Client: The target is a Bacillota NTP pyrophosphohydrolase, of the group that includes oxidative damage repair enzymes: MKSFGERNYDLNYWKRTGAYAVIQNDHRQFLCVEDIDGNLFLVGGGVEEKESPELALLRESIEETGHEIQIVEVIGKAERHWVSEKYPKDSQHNIGILYVCELLEKVAEPIEKETMRWVEFNYLEKHLFHEHHLYLIKQYLNIA

The starting antibody Fv is: VH: EVTLKESGPALVKPTQTLTLTCTFSGFSLATGFYVVGWIRQPPGKALEWLANILFNDIKNYNPSLKNRLTISKDTSKNQVVLTMTNMDPVDTATYYCARKDTKDGDVWGQGTMVTVSS VL: DIQMTQSPSSLSASVGDRVTITCLASEDIYGLLAWYQQKPGKAPKLLIYAADNLDSGVPSRFSGSGSGTDYTLTISSLQPEDFATYYCQQFDFFSSTFGGGTKVEIK

Structure prediction before any mutation:
């Protein structure tokens, strides 16, 4: 598994596994969500304690965008160790599992306050918040 | 408490269609995020996954049996139904239904034995 | 299709022994693997989910490990109630596959 950053052993350890969707349209743009601070993420989020990553991804898509998605294949898994400004005493360990997905119809109103955006690869490469997600996207595109 | 109960015929003749029903208590199929699957086990042999159905009606089938299987759910009856066509003596097995959700992990039924013979 | 090769198919062990069971996937399954215990006439019981997470109520002598294609269930000190058949199961979105099972018998 590809790893980014290093654990800070002087801080509290915090581990999170997440499942994320890579969705492209016919114009080679990528679906993202943007939070109120302008941070750019893939659709997806944390896997709950006994939840499968796929079920988590289906749930998160409805919660964040109101859309169902079709999971097509697994891209891969990568990890990041980092310390956020919001939680400066936590050494965060994010594990991301990325899937190729297709966007389906909207079936509900989203309950989260994120904004959907379609972005070009160059914008994604510059602004995607998690470097381990970007790594997996680049691996997937380079192989194809 | 969430419980699942499989029901269907104990005996089926070759070439007939098997219909199995999984009935849920303590959980509603109309709400939430879940996966319900069917698994079988021939006597003395390994577990074999057959099919699953998700909360949003996405369905997946064992590729080796895909042309013989149909899975559906009826939320008004709180049931998941499996249909398997063209039964053969090699399909003799205990059939289980099981549910996964976001929080409680696996819940399995006790299984129902189906014998396929003349 | 992902194939799961579970080994050994059976083993004999004594109470107190350390037991190790292996599952090999035909391709990377990204830790998406569960371990089950099954006793005769009973439905399988989940032991380990997501390769290394103990299900609630499962004794701590059970542990899971592995990544990529190679996964292991370990029983650190076998107890009388642990004589059973063990299965691995991989989950992907298009199919699910059980290993062939490992029968753990009294020596």
């Amino acid at each position: 598994m590809k790893s980014f950053g290093e654990r800070n052993y002087d801080l509290n350890y915090w581990k999170r596994t997440g499942a994320y969707a890579v969705i492209q349209n016919d114009h080679r743009q990528f679906l993202c969500v943007e939070d109120i601070d302008g941070n750019l993420f893939l659709v997806g989020g944390g896997v709950e304690e006994k939840e499968s990553p796929e079920l988590a991804l289906l749930r998160e898509s409805i919660e964040e965008t109101g859309h169902e998605i079709q999971i097509v294949e697994v891209i891969g898994k990568a990890e990041r160790h980092w310390v956020s400004e919001k939680y400066p005493k936590d050494s965060q360990h994010n594990i991301g599992i990325l899937y190729v997905c297709e966007l389906l119809e909207k079936v509900a109103e989203p309950i989260e306050k994120e904004t959907m955006r379609w972005v070009e690869f160059n914008y994604l490469e510059k602004h995607l918040f998690h470097e381990h997600h970007l790594y997996l996207i680049k691996q997937y595109l380079n192989i194809a | 408490e969430v419980t699942l109960k499989e029901s269907g015929p104990a005996l089926v003749k070759p070439t007939q269609t098997l219909t199995l029903t999984c009935t849920f208590s303590g959980f509603s199929l109309a709400t939430g995020f879940y996966v319900v699957g069917w698994i079988r086990q021939p006597p003395g042999k390994a577990l074999e996954w057959l099919a699953n159905i998700l909360f949003n009606d996405i369905k997946n089938y064992n590729p080796s049996l895909k042309n013989r299987l149909t899975i559906s759910k009826d939320t008004s009856k709180n049931q998941v139904v499996l249909t398997m066509t063209n039964m053969d003596p090699v399909d003799t097995a205990t059939y289980y239904c099981a549910r996964k959700d976001t929080k409680d992990g696996d819940v399995w039924g006790q299984g129902t034995m189906v014998t396929v013979s003349s | 299709d992902i194939q799961m090769t579970q080994s050994p198919s059976s083993l004999s062990a004594s109470v107190g022994d350390r037991v190790t069971i292996t599952c090999l996937a035909s391709e990377d399954i990204y830790g998406l693997l569960a371990w089950y215990q099954q006793k005769p006439g009973k439905a399988p019981k989940l032991l380990i989910y997501a390769a290394d997470n103990l299900d609630s109520g499962v004794p701590s002598r059970f542990s899971g490990s592995g990544s990529g294609t190679d996964y292991t269930l370990t029983i650190s000190s076998l107890q009388p109630e642990d004589f059973a058949t063990y299965y691995c199961q991989q989950f992907d979105f298009f199919s699910s596959t059980f290993g062939g099972g490992t029968k753990v018998e009294i020596k």

Consultant: Every structure and every gain, loss or tie discussed here is computed rather than measured.

Client: With the binder's H: and L: chains each numbered sequentially, the first swap is H:N56Y. In CDR-H2, H:Asn56 rests against target Glu68. Could tyrosine boost binding?

Consultant: No, predicted binding falls sharply. The variant has no reliable placement on the target, so I can only infer that the ring is too bulky here.

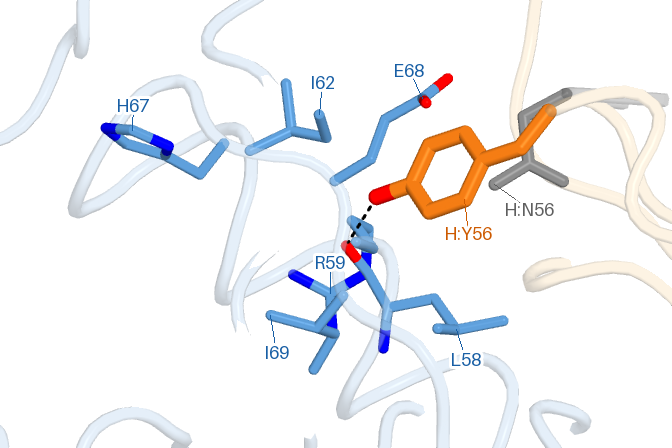
H:N56Y near target Ile62, Glu68 and Ile69, with the old side chain gray, the new one orange and target residues blue. In every panel, a dashed line is a polar contact in that particular model; the discussion ignores those that don't recur across predictions.

Client: H:Asp101 in CDR-H3 only grazes target Lys50, Glu51 and Leu55. Good or bad for binding: H:D101E?

Consultant: Bad, by the predictions. The charge is unchanged and the bound arrangement is uncertain, so contacts don't explain the loss.

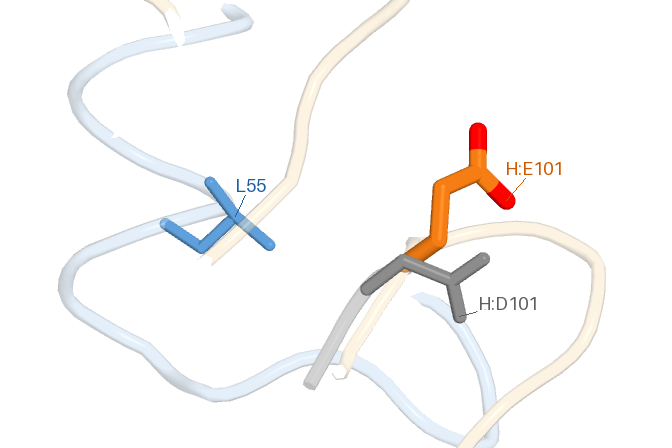
H:D101E beside target Leu55.

Client: H:Phe33 in CDR-H1 lies against target Leu55 and Arg59. With H:F33I, does the binder become less sticky?

Consultant: No, it is predicted to become far stickier, making this the best design so far. H:Ile33 meets Leu58, Arg59 and Ile62 on the target's helix. H:Asn56 gains a hydrogen bond to target Glu68, H:Ile58 reaches target Gln70, and H:Thr102 reaches target Arg59. Meanwhile, H:Phe55 leaves target Leu55, and L:Tyr49 loses its hydrogen bond to the target's Glu49 backbone. The smaller, branched side chain probably lets the heavy chain settle better against the helix.

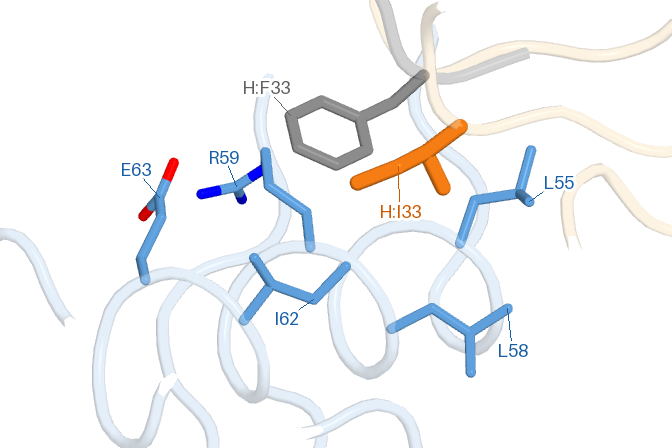
H:F33I with target Leu55, Leu58, Arg59 and Ile62.

Client: Consider H:F55R, in CDR-H2, where the ring now contacts target Leu58, Ile62 and Glu68. Does it raise, lower or preserve binding?

Consultant: It greatly lowers predicted binding, and no dependable complex emerges. Although target Glu68 offers an opposite charge, arginine is probably a poor partner for the neighbouring hydrophobic side chains.

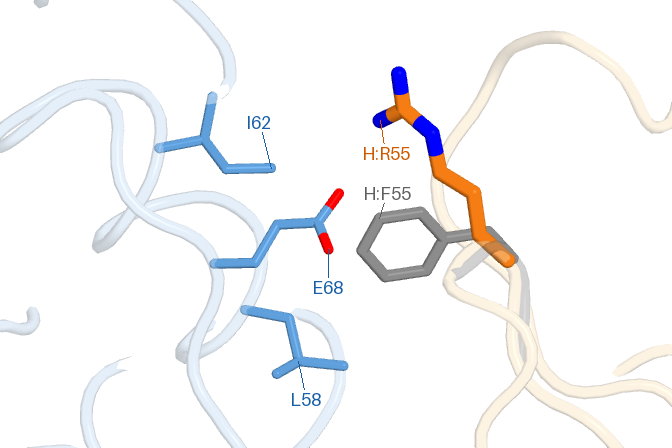
H:F55R overlaid on the earlier design's pose, with target Leu58, Ile62 and Glu68.

Client: In CDR-L3, L:Asp92 just brushes target Glu54. L:Phe93 makes a backbone hydrogen bond to that glutamate and touches target Glu54, Leu55, Leu58 and Ile71. Predict the effect of L:D92S+L:F93I on complex formation.

Consultant: Complex formation is predicted to be favoured, and both swaps carry forward. L:Ser92 hydrogen-bonds to target Glu54. L:Ile93 keeps the backbone bond and the contacts with target Glu54 and Ile71, but gives up the leucines. Replacing a negative charge with a hydroxyl beside a glutamate plausibly helps, though this round cannot divide the credit.

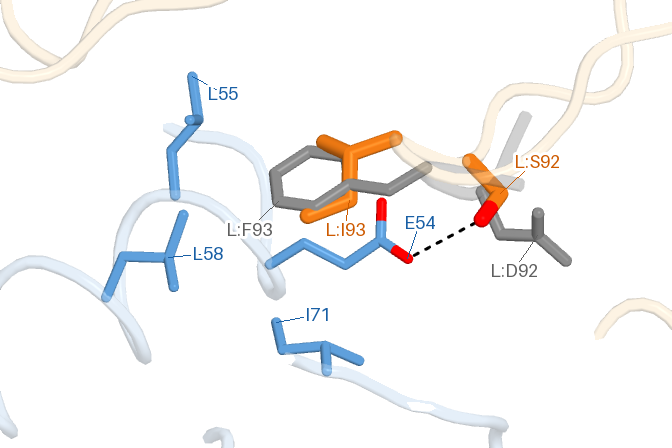
L:D92S+L:F93I with target Glu54, Leu55, Leu58 and Ile71.

Client: H:Asn56 now both touches and hydrogen-bonds to target Glu68. Could H:N56I boost binding?

Consultant: No, it is expected to reduce binding. Isoleucine still touches the glutamate, but its side chain cannot donate a hydrogen bond, which may explain the drop. H:Ile33 also loses contact with target Leu58.

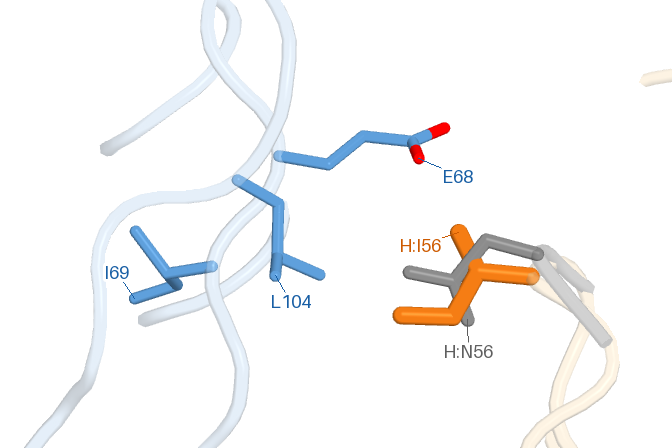
H:N56I near target Glu68, Ile69 and Leu104.

Client: Back to H:Phe55, which covers target Leu58, Ile62 and Glu68. Good or bad: H:F55S?

Consultant: Bad for computed binding. Serine makes no lasting target contact, and H:Asn56 loses its bond to target Glu68. H:Lys100 picks up target Leu55, apparently without compensating. Together with the arginine result, this suggests the position needs a large hydrophobic group.

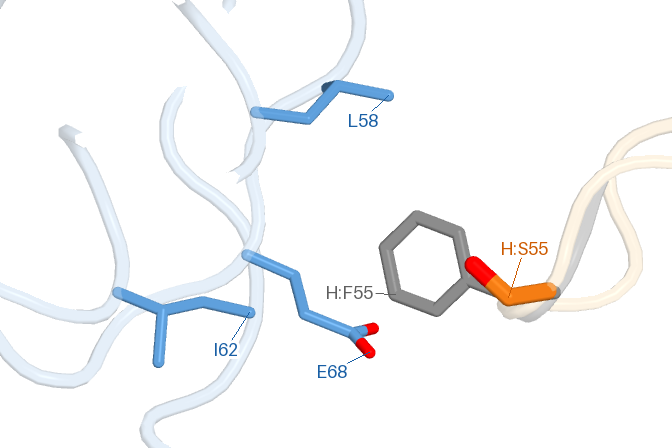
H:F55S with target Leu58, Ile62 and Glu68.

Client: L:Phe94 in CDR-L3 sits on Ile71 and Val72 of a target strand. Does L:F94L make the binder less sticky?

Consultant: No, it is modelled as stickier, and the swap joins the best design so far. L:Leu94 retains only target Ile71. A smaller hydrophobic group may fit more comfortably, but the contacts alone don't explain the gain.

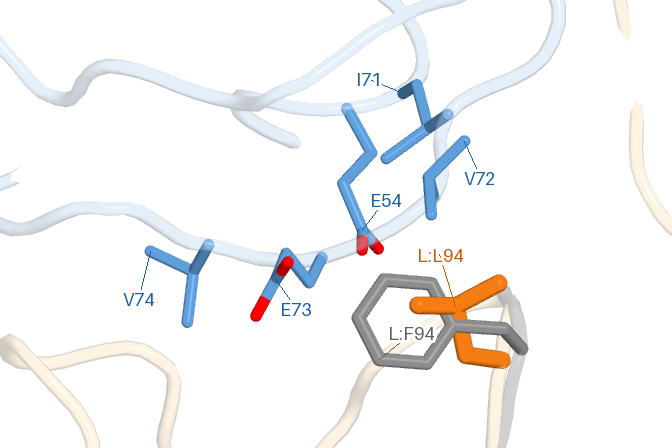
L:F94L with target Glu54 and Ile71 through Val74.

Client: Consider L:S92D, which restores aspartate where serine hydrogen-bonds to target Glu54. Does it raise, lower or preserve binding?

Consultant: It lowers predicted binding. The hydrogen bond gives way to a negative charge close to the glutamate, and the two probably repel. This isolates a benefit from L:Ser92, while the separate contribution of L:Ile93 remains unknown.

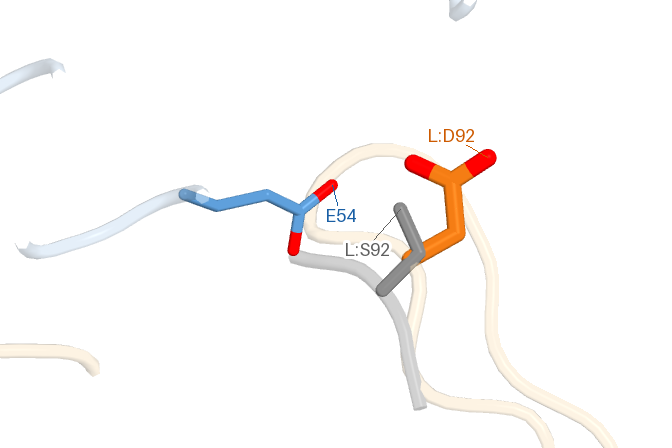
L:S92D beside target Glu54.

Client: H:N56P replaces the asparagine bonded to target Glu68 with proline. What do you predict for complex formation?

Consultant: It is predicted to be strongly disfavoured. No trustworthy binding geometry appears, but proline lacks the amide that donates the bond and may also distort the loop.

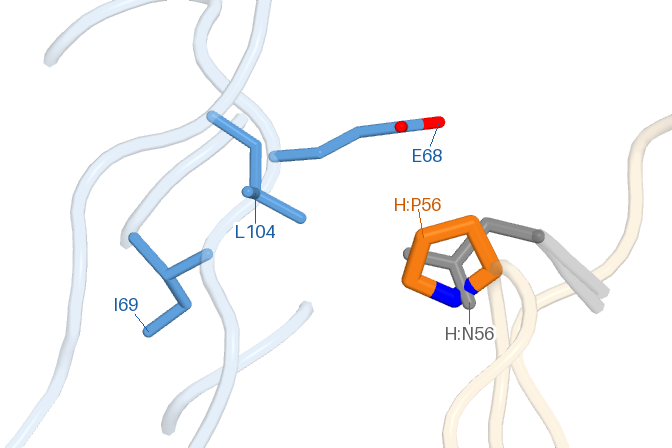
H:N56P near target Glu68, Ile69 and Leu104.

Client: H:Tyr34 in CDR-H1 skims target Leu55, while L:Phe91 in CDR-L3 hardly reaches target Ser52 and Glu54. Could H:Y34R+L:F91R boost binding?

Consultant: No, predicted binding drops steeply, with no convincing placement on the target. These aromatics may support the binder's own loops in a way arginine cannot, though neither swap can be blamed individually.

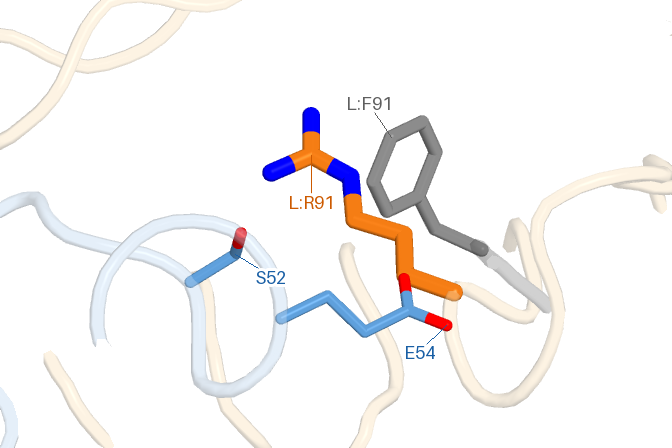
L:F91R overlaid on the earlier design's pose, with target Ser52 and Glu54.

Client: H:Leu54 in CDR-H2 makes only glancing contact with target Leu58. Good or bad: H:L54T?

Consultant: Neither, as predicted binding is about level, so the leucine stays. Threonine has no consistent target contact. Elsewhere, L:Asp55 gains a salt bridge to target Lys50, and L:Ile93 loses target Ile71. The swapped position seems peripheral, and those shifts may cancel.

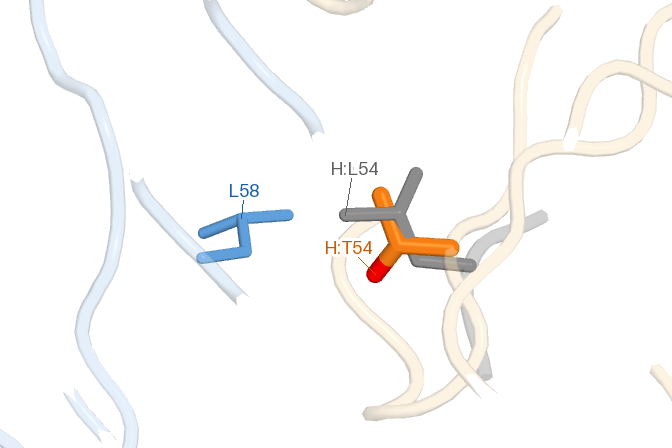
H:L54T beside target Leu58.

Client: H:N56G removes the side chain that touches and bonds to target Glu68. Does the binder become less sticky?

Consultant: Yes, less sticky in the predictions. Glycine scarcely reaches the glutamate, and H:Ile33 loses target Leu58. Since tyrosine, isoleucine and proline also fall short, a compact hydrogen-bonding side chain probably suits this spot.

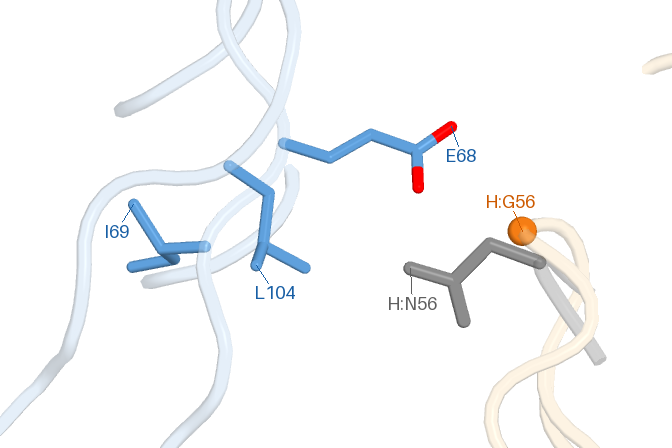
H:N56G near target Glu68, Ile69 and Leu104.

Client: Consider H:I33V+H:K100E. H:Ile33 leans on target Leu58 and Arg59, and H:Lys100 in CDR-H3 lightly brushes target Leu55. Does the pair raise, lower or preserve binding?

Consultant: It roughly preserves predicted binding, and the best design so far is unchanged. H:Val33 keeps target Arg59 but loses Leu58, while H:Glu100 hydrogen-bonds to target Ser52 and rests against target Leu55. The loss and gain may offset each other.

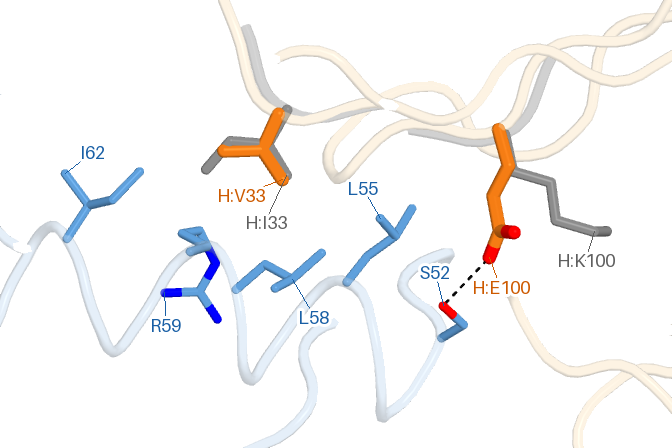
H:I33V+H:K100E with target Ser52, Leu55, Leu58 and Arg59.

Client: Which design ranks highest overall?

Consultant: The one carrying H:F33I+L:D92S+L:F93I+L:F94L. Its predicted binding is far better than the start's, and its interface is modelled with confidence: VH: EVTLKESGPALVKPTQTLTLTCTFSGFSLATGIYVVGWIRQPPGKALEWLANILFNDIKNYNPSLKNRLTISKDTSKNQVVLTMTNMDPVDTATYYCARKDTKDGDVWGQGTMVTVSS VL: DIQMTQSPSSLSASVGDRVTITCLASEDIYGLLAWYQQKPGKAPKLLIYAADNLDSGVPSRFSGSGSGTDYTLTISSLQPEDFATYYCQQFSILSSTFGGGTKVEIK

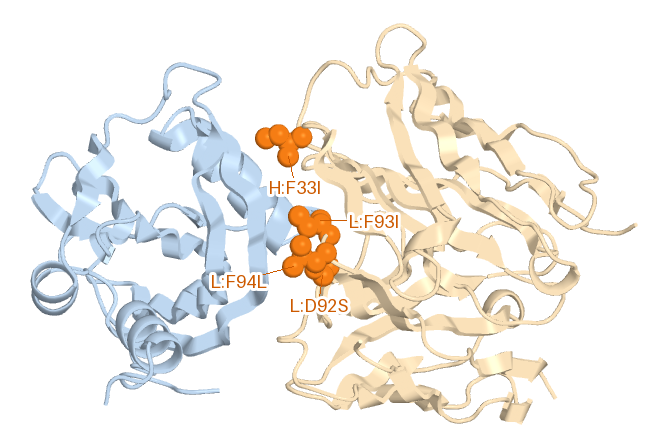
The whole final complex, with the target pale blue, the binder pale orange and side chains that differ from the start as orange spheres.

Client: What does this target want from a binder?

Consultant: The predictions favour hydrophobic side chains sized to each site. Against the target helix, that means branched H:Ile33 on Leu58 and Arg59, and aromatic H:Phe55 on Leu58 and Ile62. At target Ile71, it means L:Leu94 alongside L:Ile93. They also favour small, neutral hydrogen-bond donors facing the glutamates: H:Asn56 for target Glu68 and L:Ser92 for target Glu54.

Other contacts remain untested by swaps, including H:Val35 and H:Thr102 on target Leu55, L:Tyr30 on the strand around target Val74, and L:Tyr49 and L:Ser56 at target Lys50.

The predictions argue against a negative charge at L:92, a charged or small polar residue at H:55, replacing H:Asn56, lengthening H:Asp101, or putting arginines at H:34 and L:91 together.